The target was the bacterial phenylacetic acid degradation protein.

Target sequence: MKPDPVQLLLKRSEKEPFRQFMDLEVLEIKPGNALVAMRFSKKLQNIFGMLHGGAVFSLLDEAFQLACNAHGQVAVAQELTIYYLAPARAGARLLARVSEQHATRKTALYKAKVWEEDSEKMIARASAMAYRKGTDLPFNEKGELINES

Starting minibinder sequence: MDDIPQKYFTNLKEAEEALEEAAKKLSASSYSASELRDLKESLAKGDGVLRRVKGVYYFFKLLSPDDDDD

Co-folded model of the target and the binder:
Amino acid sequence: MKPDPVQLLLKRSEKEPFRQFMDLEVLEIKPGNALVAMRFSKKLQNIFGMLHGGAVFSLLDEAFQLACNAHGQVAVAQELTIYYLAPARAGARLLARVSEQHATRKTALYKAKVWEEDSEKMIARASAMAYRKGTDLPFNEKGELINES
Amino acid sequence: MDDIPQKYFTNLKEAEEALEEAAKKLSASSYSASELRDLKESLAKGDGVLRRVKGVYYFFKLLSPDDDDD
Repeated sequence: MKPDPVQLLLKRSEKEPFRQFMDLEVLEIKPGNALVAMRFSKKLQNIFGMLHGGAVFSLLDEAFQLACNAHGQVAVAQELTIYYLAPARAGARLLARVSEQHATRKTALYKAKVWEEDSEKMIARASAMAYRKGTDLPFNEKGELINES
Repeated sequence: MDDIPQKYFTNLKEAEEALEEAAKKLSASSYSASELRDLKESLAKGDGVLRRVKGVYYFFKLLSPDDDDD
């Protein structure tokens, strides 16, 4: 029996160097939807001591890659537009949810939000378009990337 | 990583109850009633659903009737 794409994706995600570098926590994966958490630690400060917009983007993009690939076929980012709405409190736990809004064979449209868990303050909103390649995820059952020579 | 706890069910009501029990056990979490409803709807569609609860991953999926030797 072919493994469930959500399980396969989690096993791969736990080995993802960028997720480890950013200390991102995967909370939920299902086809077309993902929830990821990130703590605003000092290493994520911008030049003003505020949460770096790139960190907010990185959290959201992690959720996006999980949501679009959880169907079990390779999808890549085609477009992502983010709107930064409010600063985050230092030390806050931030959540990003990405939700599929519409899909065709080649593309899928997503909406996303990032908010503070405790206060529910909205930090950012986004839209994203994924390009769907139609090939199976290149991971084995242990979550290892299958290299092609 | 191969030992991620997994919960498989052949009955939708049992799958929903197991998900509710996991959520209640960790009710200090801020997961809302609407989030739980969305997860139950995904289970009912036959989707695999993964959630992290207090540092442990749980995988929920309603089993196919292809396992008919029961």

Every structure and effect reported here came from computational prediction, not from measurement.

Round 1 made two replacements in a binder loop, S to H at position 27 and S to Y at position 30. S27 had no stable target contact, and S30 only grazed target E117. Predicted affinity was higher than for the starting design, and the variant became the reference. H27 lay against target E117 and hydrogen-bonded to its backbone. Y30 packed against target L27, L35 and L95 and hydrogen-bonded to R93, E117 and, through its own backbone, R97. Neighboring binder residues S29 and Y31 also gained contacts. Anchoring this loop probably explained the gain, although the two replacements were not separated here.

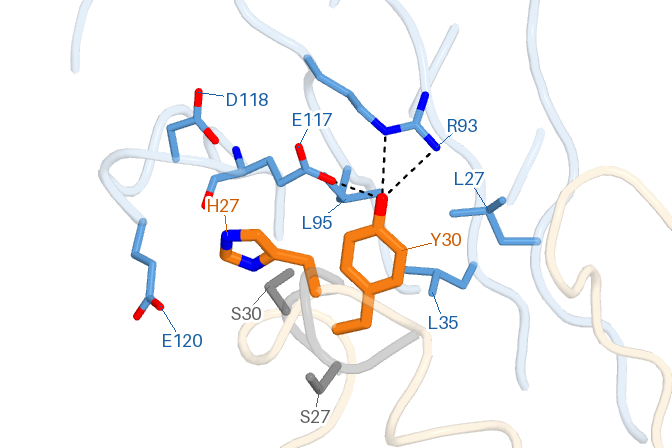
S to H at position 27 and S to Y at position 30, with old side chains in gray overlaid on the new pose, new ones in orange, and target residues including L27, L35, R93, L95 and E117 in blue. Here and below, any dashes link polar atoms that lie close in one sampled model; the text counts only contacts that most of the models share.

Round 2 changed Q to N at position 6, in the binder's first strand, where glutamine had brushed target Q7. This made for a better predicted binder, which became the reference. N6 hydrogen-bonded to Q7, suggesting that the shorter amide suited the spacing.

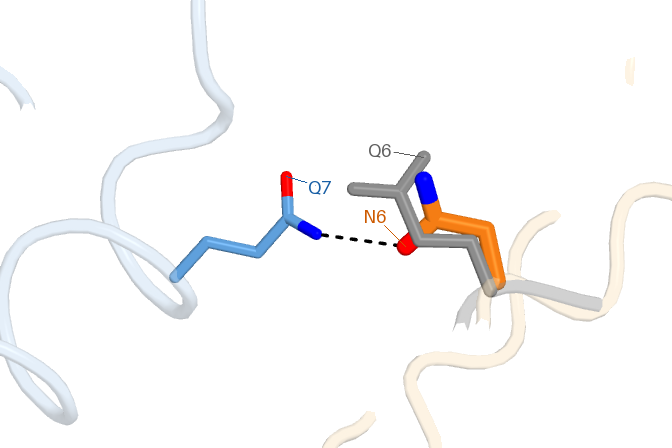
Q to N at position 6, with target Q7.

Round 3 changed Y to E at loop position 30, where tyrosine had covered the target's L27, L35 and L95 and bonded to R93 and E117. The replacement weakened predicted affinity and was discarded. Glutamate gave up those contacts and put a negative charge near target E117, while binder H27 lost its hold on that residue. Lost packing and charge repulsion probably both contributed.

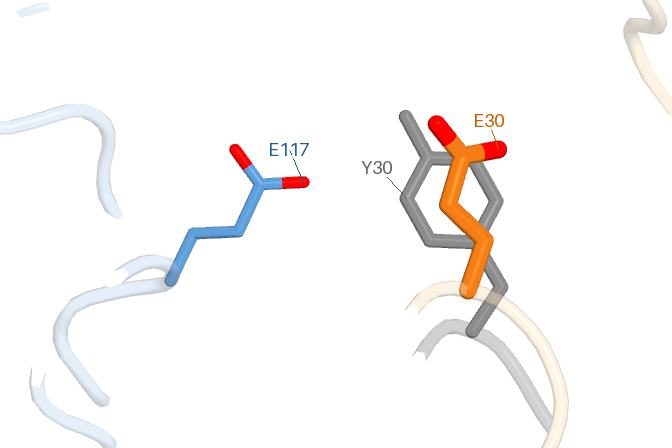
Y to E at position 30, with target E117 and the old binder overlaid on the new pose.

Round 4 changed L to Y at position 39, in the second helix, where leucine had rested against target K30. The outcome was no real change in predicted binding, so leucine stayed. Y39 hydrogen-bonded to target E28, N33 and R97, but binder H27 and Y31 lost contacts, which may have offset the additions.

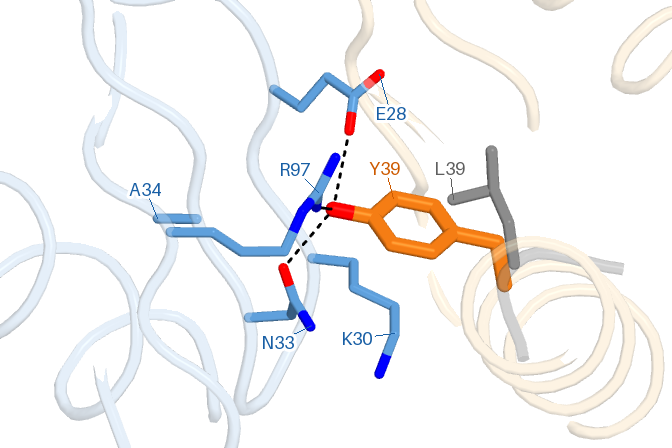
L to Y at position 39, with target E28, K30, N33 and R97.

Round 5 combined H to S at position 27 with Y to R at position 30. Both loop residues had engaged target E117, and Y30 had also covered the leucine patch. Predicted affinity was far lower than for the reference, which was retained. Neither new residue made a stable contact, and binder S29 and Y31 lost packing, suggesting that much of the loop had disengaged.

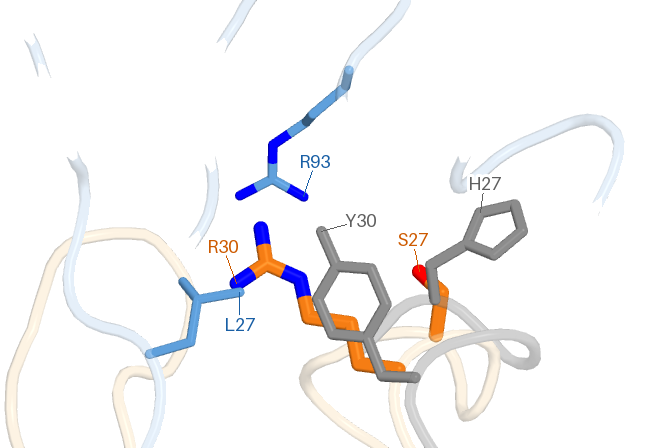
H to S at position 27 and Y to R at position 30, with target L27 and R93 and the old binder overlaid on the new pose.

Round 6 changed R to M at position 52, in the second strand. Arginine had formed a salt bridge with target E25 and paired with the backbone of target L27. This made for a worse predicted binder and was not kept. Methionine preserved the packing and backbone pairing, so the missing salt bridge was a likely cause, though binder H27 and S29 also lost contacts.

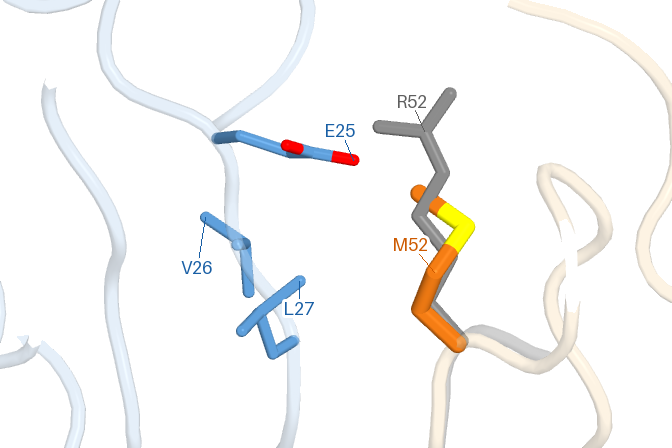
R to M at position 52, with target E25, V26 and L27.

Round 7 changed H to R at loop position 27, where histidine had lain against target E117 and bonded to its backbone. The replacement weakened modelled affinity, and histidine stayed. Arginine found no lasting partner, and binder S29 parted from target W115 and E120. The site appeared to reward the compact ring's fit more than a positive charge.

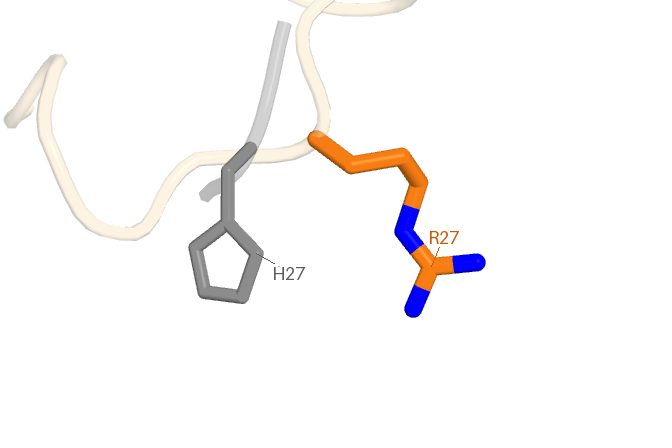
H to R at position 27, with the old binder overlaid on the new pose and no target residue near enough to draw.

Round 8 changed L to R at position 12, a first-helix site without stable target contact. Predicted binding showed no real change, and the reference stood. Arginine made no stable contact either, consistent with a position outside the interface.

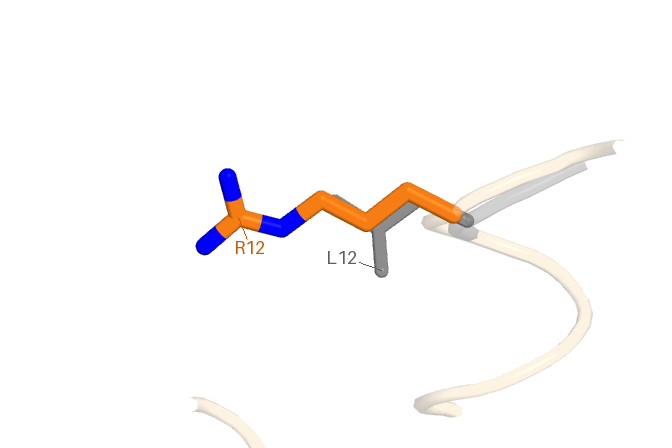
L to R at position 12, with no target residue near enough to draw.

Round 9 combined M to D at position 1, at the N terminus, with Y to K at position 8, in the first strand. The methionine had grazed target K15, and the tyrosine target M1 and Q7. Predicted affinity was lower, and both replacements were dropped. Neither new residue held a contact, but such marginal losses did not clearly explain the result.

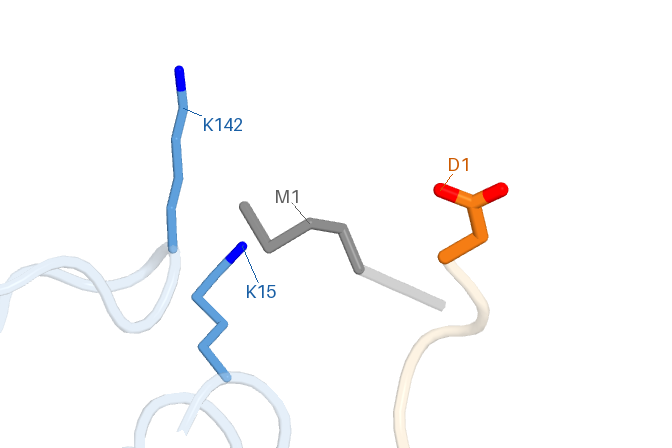
M to D at position 1, with target K15 and K142.

Round 10 paired two loop replacements, Y to L at position 30 and D to W at position 47. Y30 had spanned the target's leucine patch and its polar rim, while D47 had leaned on target P31. The pair made for a worse predicted binder and was rejected. W47 still met P31, whereas L30 had no stable contact. This suggested that hydrophobicity alone was insufficient at position 30, although a cost from W47 could not be excluded.

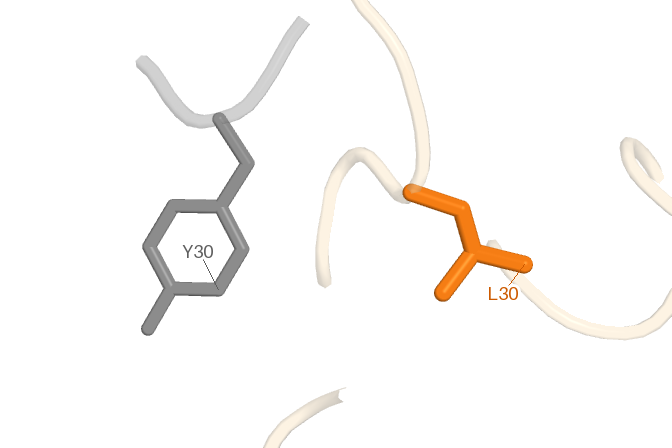
Y to L at position 30, with the old binder overlaid on the new pose and no target residue near enough to draw.

Round 11 changed Y to K at loop position 31, where tyrosine had packed against target E28 and R97 and hydrogen-bonded to E28. The replacement weakened predicted affinity and was set aside. Lysine held no contact, and binder H27 and S29 also lost interactions, implying that the ring helped seat the whole loop.

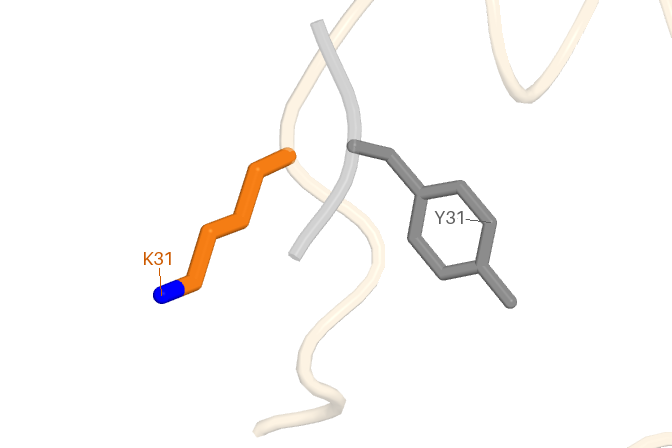
Y to K at position 31, with the old binder overlaid on the new pose and no target residue near enough to draw.

Round 12 changed Y to R at position 30 alone, at the loop's contact with the target leucines, R93 and E117. The outcome was a loss of predicted binding, and tyrosine stayed. R30 formed a salt bridge with target E117 but sat near the like-charged R93 and lacked the leucine packing, which probably outweighed the bridge. The larger loss in round 5 suggested that binder H27 made its own contribution.

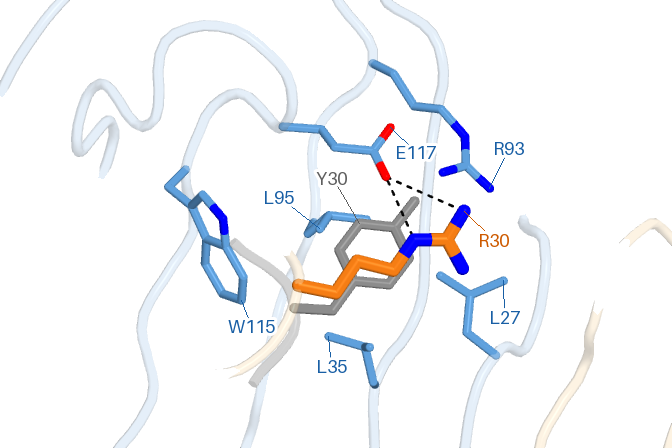
Y to R at position 30, with target L27, L35, R93, L95, W115 and E117.

Round 13 combined E to R at position 35, in the second helix, with F to R at position 59, in the third strand. E35 had formed salt bridges with target R97 and K113, and F59 had covered target D4, V6 and Q7. Predicted affinity was far lower, and the reference was retained. The modelled complex was too uncertain for contacts to be assigned. Charge reversal and lost aromatic packing were both plausible causes.

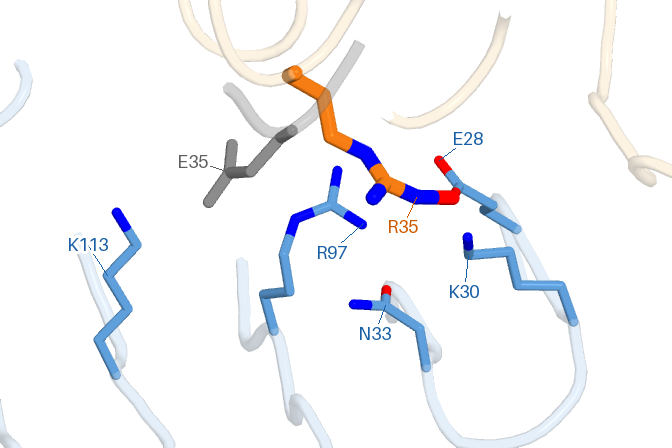
E to R at position 35, with target E28, K30, N33, R97 and K113.

Round 14 changed R to I at position 51, in the second strand, where arginine had lain against target E28. This made for a far better predicted binder, which became the reference. I51 only grazed target L27, so contacts did not explain the gain. The β-branched side chain may have stabilized the strand between binder L50 and R52, both of which paired with the target backbone.

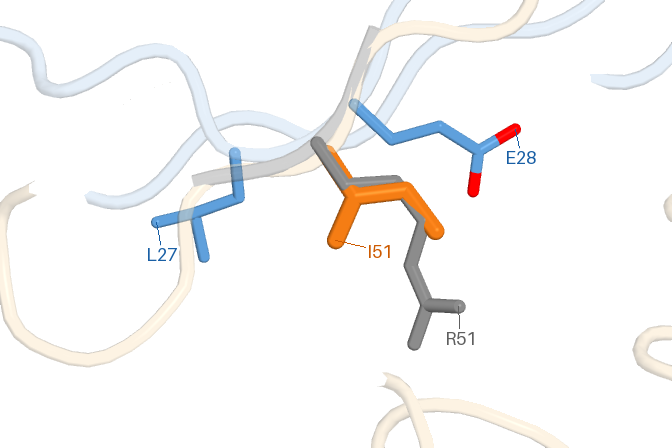
R to I at position 51, with target L27 and E28.

Round 15 changed L to Y at position 50 of the same strand, where leucine had packed against target L10 and I29. The replacement weakened predicted affinity and was discarded. Y50 kept the backbone pairing with I29 and additionally reached target V26, L27 and E28, but binder Y57 lost its packing against target L10 and its hydrogen bonds to R19 and V26. The larger ring probably displaced this neighbor.

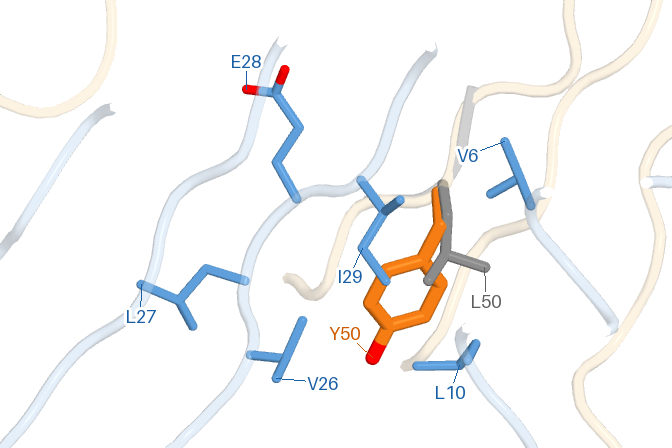
L to Y at position 50, with target V6, L10 and V26 through I29.

Round 16 changed D to V at position 2, in the N-terminal loop, where aspartate had brushed target K11. The outcome was no real change in computed binding, and aspartate stayed. V2 and binder Y57 both gained contact with target E14, which apparently added little.

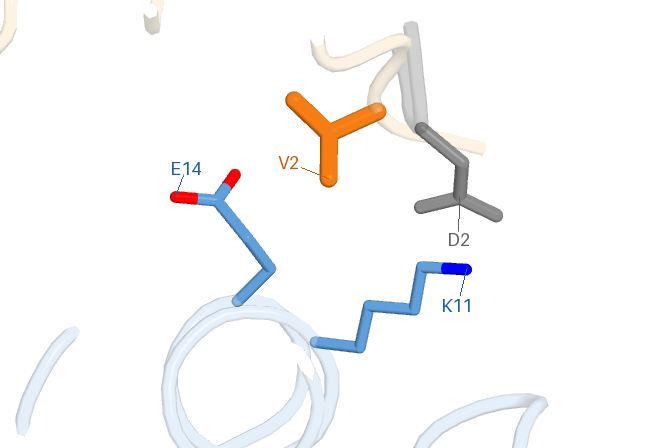
D to V at position 2, with target K11 and E14.

Round 17 combined D to N at position 38, in the second helix, with F to S at position 59, in the third strand. D38 had grazed target K30, and F59 had covered target D4, V6 and Q7. Predicted affinity was lower, and neither replacement was kept. N38 hydrogen-bonded to K30 and S59 to Q7, but the ring's broader packing disappeared, as did the salt bridge from binder K61 to target D4. These losses probably outweighed the new bonds, though neither replacement was tested alone.

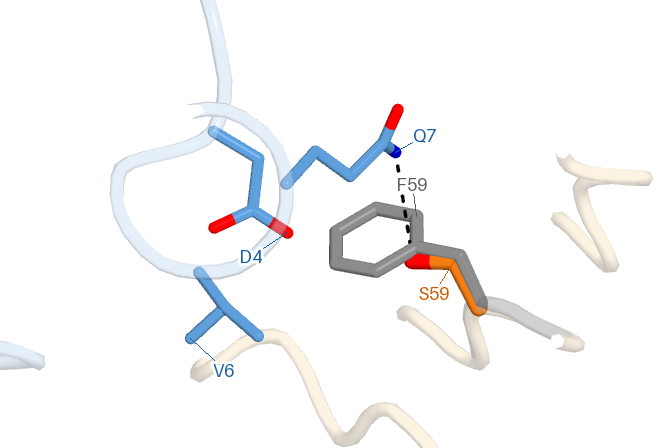
F to S at position 59, with target D4, V6 and Q7.

The best design overall came from round 14 and carried N6, H27, Y30 and I51. It was predicted to bind far better than the starting design, with a confidently modelled interface.

Final sequence: MDDIPNKYFTNLKEAEEALEEAAKKLHASYYSASELRDLKESLAKGDGVLIRVKGVYYFFKLLSPDDDDD

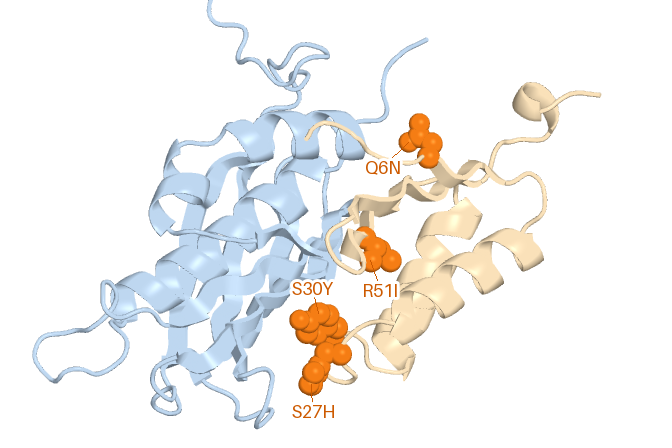
The final complex, with the target in pale blue, the binder in pale orange and side chains that differ from the start as orange spheres.

The predictions favored a binder whose second strand paired with the backbone of target L27 and I29, with leucine at position 50, isoleucine at 51 and arginine at 52 opposite target E25. They also favored a loop anchored by rings: H27 against target E117, Y31 against target E28 and R97, and Y30, which combined packing on the leucine patch with hydrogen bonds at its rim. Binder Y57 added packing on target L10. An acidic residue at position 35, facing target R97 and K113, and an aromatic one at 59 appeared useful, though only paired replacements tested them. The predictions disfavored trading the loop's rings for charged side chains, removing the charge at 52 and crowding Y57 with a larger residue at 50. Extra contacts from positions 2 and 39 brought no predicted benefit.